The binder covered a patch of a probable chorismate pyruvate-lyase from Nitrosomonadaceae where a loop rich in proline and valine ran into a helix bearing exposed arginine, tryptophan and methionine. This surface offered hydrophobic side chains to rest against and backbone groups available for hydrogen bonds.

Target sequence: MKANPPLAWHPVPVSAPVNLRWWLMHQESLTRLLQAHCEHFRVEPVFQTLATACIDELEVMNLRRQNQVLVREVYLRCNETPVVFAHSIVKKEHLRGAWRGLSRLGNRSLGTMLFTNPLIQRTPLAFKKLKPHHPLFERACKQLQMRPINLWARRSLFILLRQPILVTEVFLPAIHQL

The starting design was a helical minibinder of 71 residues: MALEDLIKFAKKFTKKELIEVFEQFIKYTKKYKNYFKDKTEEELIDYFYLSLHAYKQNYGLKKLFEELVKQ

All structures here were computed, and every verdict on binding came from a prediction about the interface rather than a measurement. Each mutant was compared with its parent sequence, the best design up to that point.

## Mutant 1: Q57W

Binder Q57, in helix 4, hydrogen-bonded to the backbone of target P11 and L125 and rested against P11. Replacing it with tryptophan was predicted to be deleterious. The mutant could not be placed reliably on the target, perhaps because a rigid indole could not bridge the two loops as the amide had.

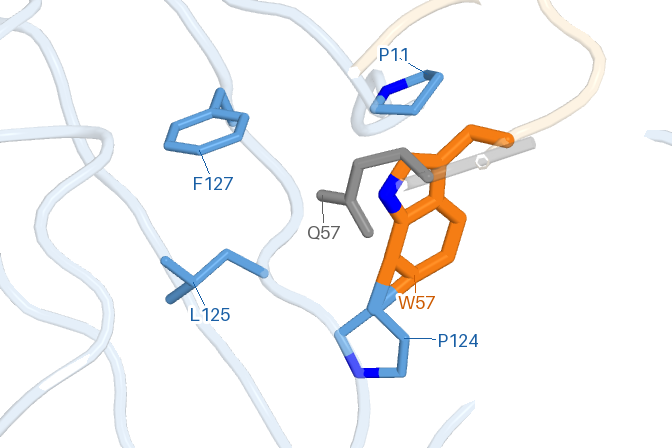
Q57W near target P11, P124, L125 and F127, with the old side chain gray, the new one orange and target residues blue. Dashes in these pictures mark polar contacts in a single prediction; the text follows the consensus of the predictions, so the two can differ.

## Mutant 2: Q57R

Arginine took the place of the same bridging glutamine, with an effect predicted to be neutral. R57 kept both backbone hydrogen bonds and added contact with target P124, while binder L64 settled against target V14. A long, flexible donor could apparently do the same job, but the parent sequence kept Q57.

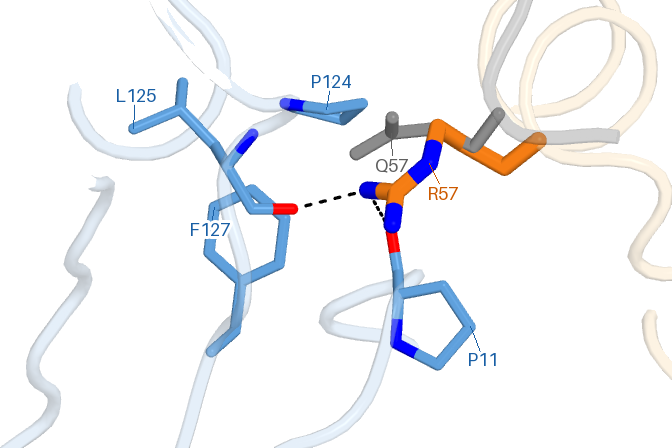
Q57R beside target P11, P124, L125 and F127.

## Mutant 3: A54R

Binder A54, in helix 4, only grazed target V12. Arginine here was predicted to be strongly deleterious, and no dependable binding mode emerged. There was probably too little room for a long, charged side chain beside this nonpolar loop.

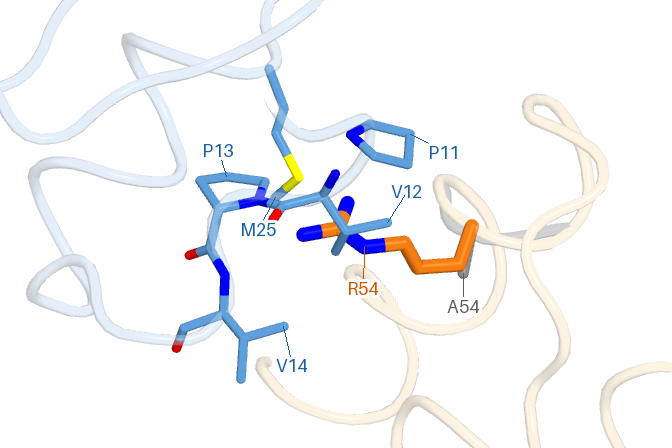
A54R laid onto the parent's pose, with target P11 to V14 and M25.

## Mutant 4: H53S and Q57E

Two helix 4 residues changed together: the bridging Q57, and H53, which hydrogen-bonded to the target's P11 backbone and lay against V12, M25 and F127. The pair was predicted to be strongly deleterious and left the binder's position uncertain. Serine probably left a gap, and glutamate cannot donate hydrogen bonds to backbone carbonyls, but their effects could not be separated.

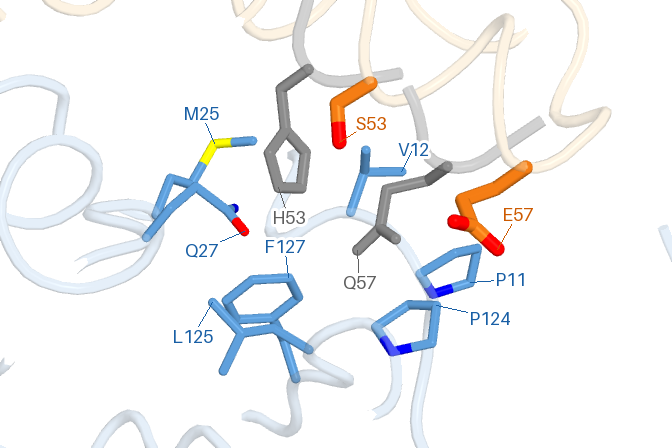
H53S and Q57E among target P11, V12, M25, L125 and F127.

## Mutant 5: L64W

In binder helix 5, L64 made only glancing contact with target V12 and V14. The prediction for tryptophan was strongly deleterious, with no trustworthy model of the complex. Its double ring may have crowded the target loop or disturbed the binder's own helices.

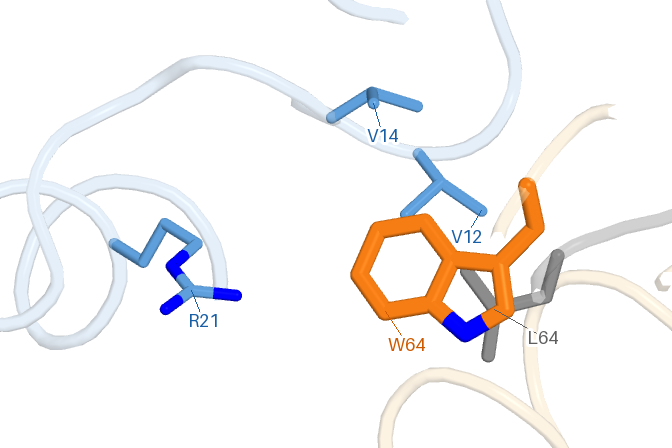
L64W with target V12, V14 and R21.

## Mutant 6: D5N

Binder D5, in helix 1, leaned on target W22 and hydrogen-bonded to it. Asparagine was predicted to be neutral and was not kept. N5 still touched W22, although the hydrogen bond disappeared, as did binder M1's contact with that ring. Neither interaction seemed to matter much.

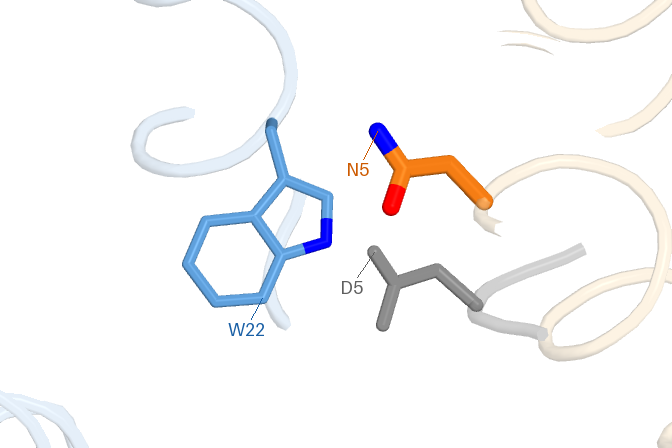
D5N next to target W22.

## Mutant 7: L50V and E67D

Binder L50, in helix 4, nestled among target V12, R21 and M25, whereas E67, in helix 5, just brushed target V14. Shortening both was predicted to be strongly deleterious, and the complex could not be modelled with confidence. Valine may have fallen short of the hydrophobic surface, or aspartate may have weakened its helix; neither mutation was tested alone.

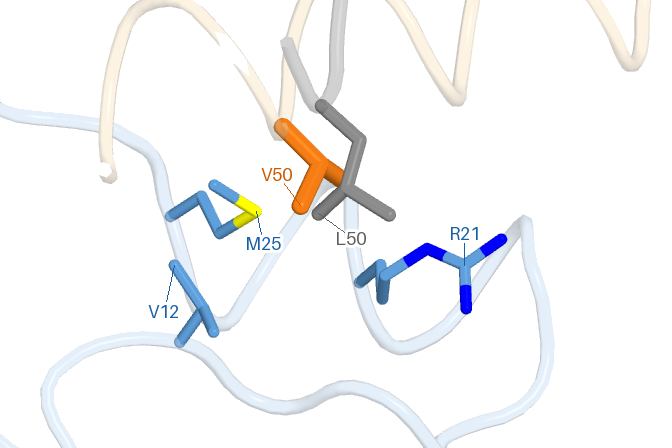
L50V facing target V12, R21 and M25.

## Mutant 8: Q57H

Histidine replaced the binder glutamine that linked the backbones of target P11 and L125. This was predicted to be deleterious and gave no reliable placement. Set beside tryptophan and arginine, it suggested that a donor at position 57 needed a flexibility that rings lack.

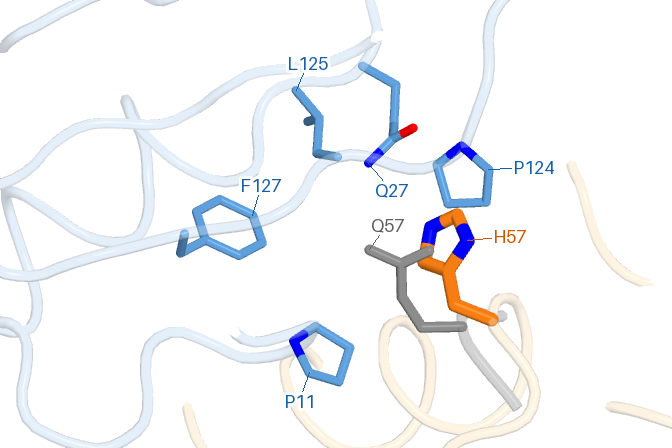
Q57H with target P11, Q27, P124, L125 and F127.

## Mutant 9: E67W

Binder E67, at the fringe of target V14, became tryptophan. The mutation was predicted to be strongly deleterious. No convincing bound arrangement resulted, and the glutamate's slight contact did not explain so large an effect.

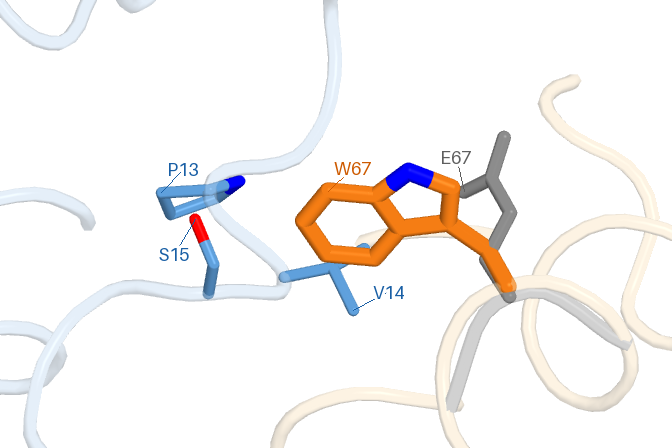
E67W superimposed on the parent's pose, near target P13, V14 and S15.

## Mutant 10: K12Q

Binder K12, in helix 1, scarcely reached target Q27. Glutamine was predicted to be neutral and made no lasting contact with the target, so there was presumably little to lose. The starting design remained the parent sequence.

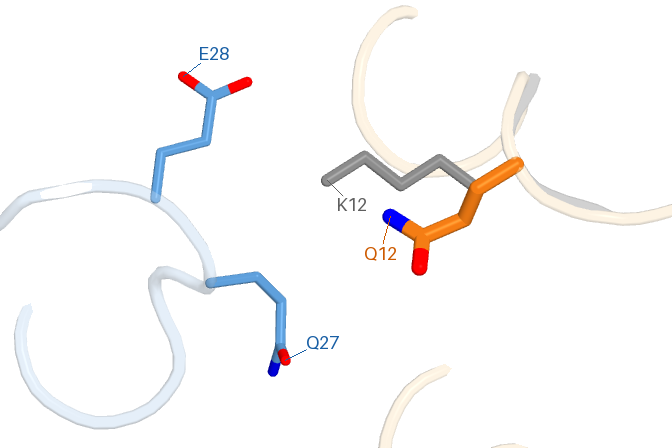
K12Q near target Q27 and E28.

## Mutant 11: D46S and L68I

Binder D46, in helix 4, touched target V18 and formed a salt bridge with R21, while L68, in helix 5, sat against target V14. Together, the two mutations were predicted to be beneficial, and both entered the parent sequence.

S46 stayed against V18 and held R21 through a hydrogen bond, while I68 now only skimmed V14. Binder Y49 gained contact with target W22, and binder L50 with target P13, although D5 lost its hydrogen bond. The smaller serine may have let helix 4 settle more snugly, but the credit belonged to the pair.

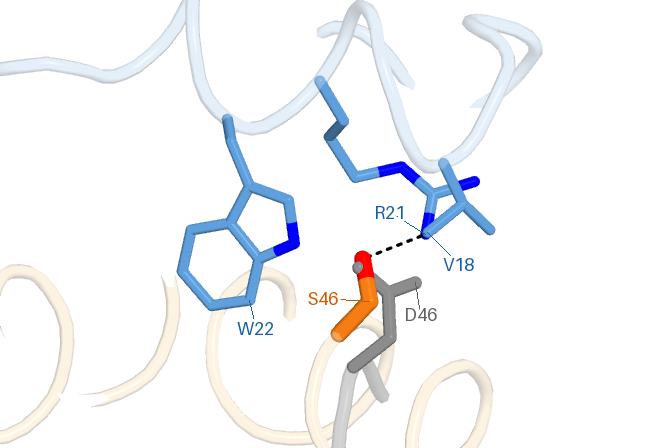
D46S with target V18, R21 and W22.

## Mutant 12: H53F

Binder H53 lay against target V12, M25 and F127 and hydrogen-bonded to the P11 backbone. Phenylalanine was predicted to be beneficial and was carried forward.

F53 gave up the hydrogen bond but kept the other contacts and extended to target P13, Q27 and L125. This largely hydrophobic site probably suited a nonpolar ring better. Elsewhere, binder K12 replaced K8 in a salt bridge with target E28, while binder F9 and L50 lost touch with target Q27 and V12, respectively.

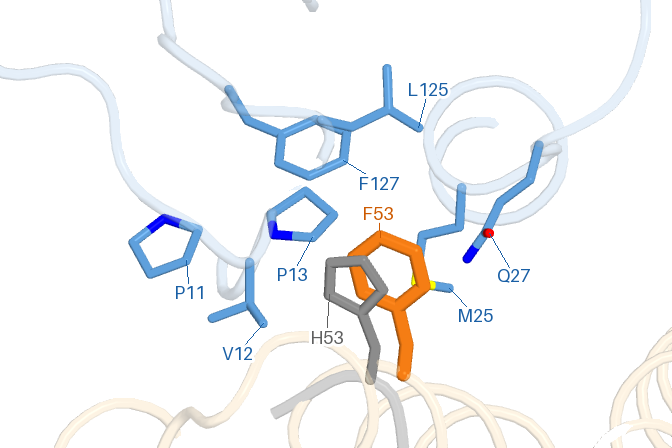
H53F among target P11, V12, P13, M25, Q27, L125 and F127.

## Mutant 13: A2E

Binder A2, in helix 1, had no consistent contact with the target. Glutamate was predicted to be neutral and was not retained. It found no partner either, likely because it faced solvent, and contact with target V12 merely passed from binder F53 to L50.

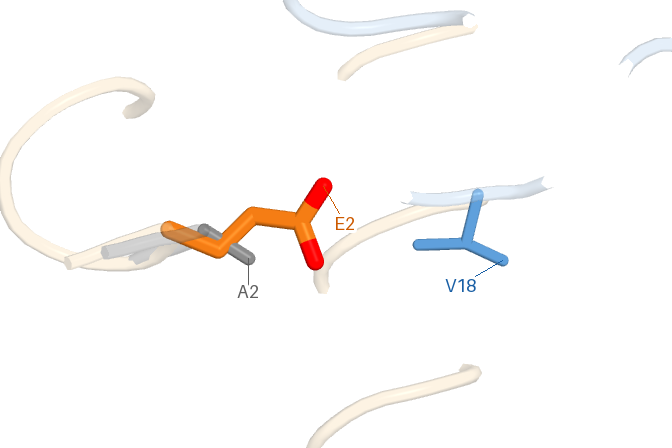
A2E with target V18.

## Mutant 14: L64Y

Tyrosine replaced binder L64, which lightly touched target V12 and V14. The change was predicted to be deleterious, so leucine stayed. Y64 pressed against both valines and binder A54 met V12, but binder F53 lost target V12 and Q27. As with tryptophan, a bulky ring here may have disturbed the fit nearby.

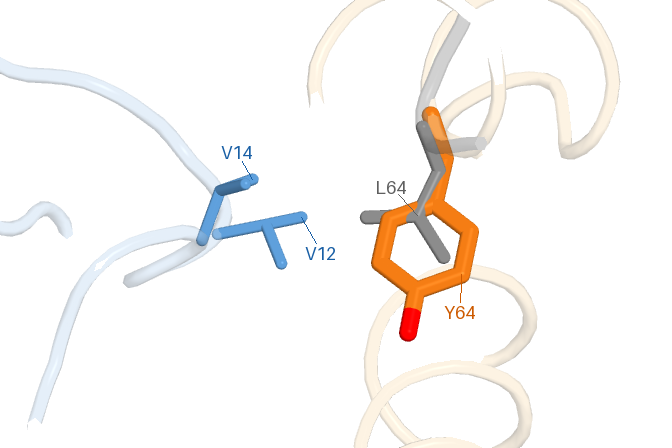
L64Y beside target V12 and V14.

## Mutant 15: D5Y

In the model of the current parent sequence, binder D5 touched target W22 and again hydrogen-bonded to it. Tyrosine was predicted to be beneficial and was kept.

Y5 lay against target W22 and L33 and hydrogen-bonded to H37. Binder A2 also met W22, and target V12 switched its contact from binder F53 to L50. Tyrosine's ring and distant hydroxyl apparently reached a surface beyond the range of aspartate or asparagine.

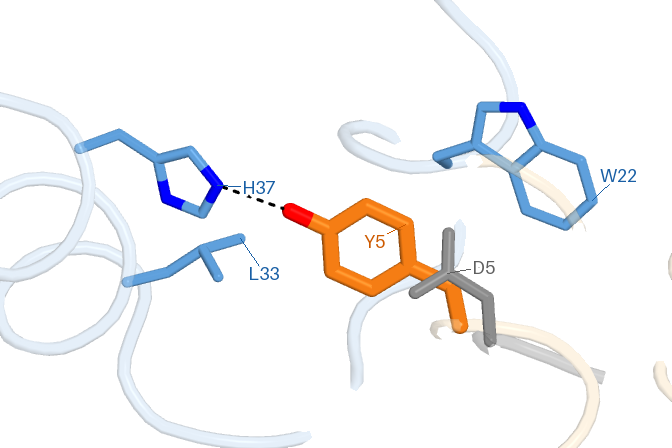
D5Y with target W22, L33 and H37.

## The final design

The best design carried D5Y, D46S, H53F and L68I. It was predicted to bind far better than the starting design, with a confidently modelled interface.

Final sequence: MALEYLIKFAKKFTKKELIEVFEQFIKYTKKYKNYFKDKTEEELISYFYLSLFAYKQNYGLKKLFEEIVKQ

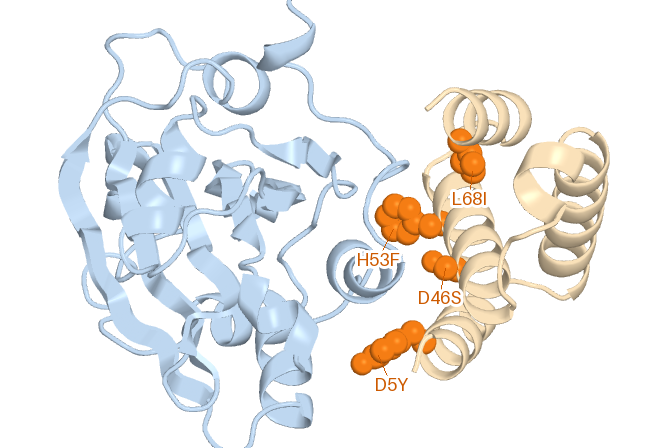
The final complex, with the target pale blue, the binder pale orange and the side chains that differ from the start as orange spheres.

## What this target wanted

The predictions favored a hydrophobic center on binder helix 4: Y49 against target W22 and M25, L50 against V12, P13 and M25, and a nonpolar aromatic at 53 reaching M25, L125 and F127. On helix 1, they favored tyrosine at 5, spanning target W22, L33 and H37.

Polar contacts framed this center. Binder position 57 did best with a flexible donor, glutamine or arginine, for the target's P11 and L125 backbone. Serine at binder 46 sufficed for target R21, at least alongside L68I. Binder K8 and K12 both paired with target E28 in the final model, although K12 had been dispensable in the starting design.

The predictions disfavored rings at binder 57, 64 and 67, arginine at 54, and the double mutations that shrank 50 or 53. Where the binder only grazed the target's proline and valine loop, each larger side chain tried was predicted to do harm.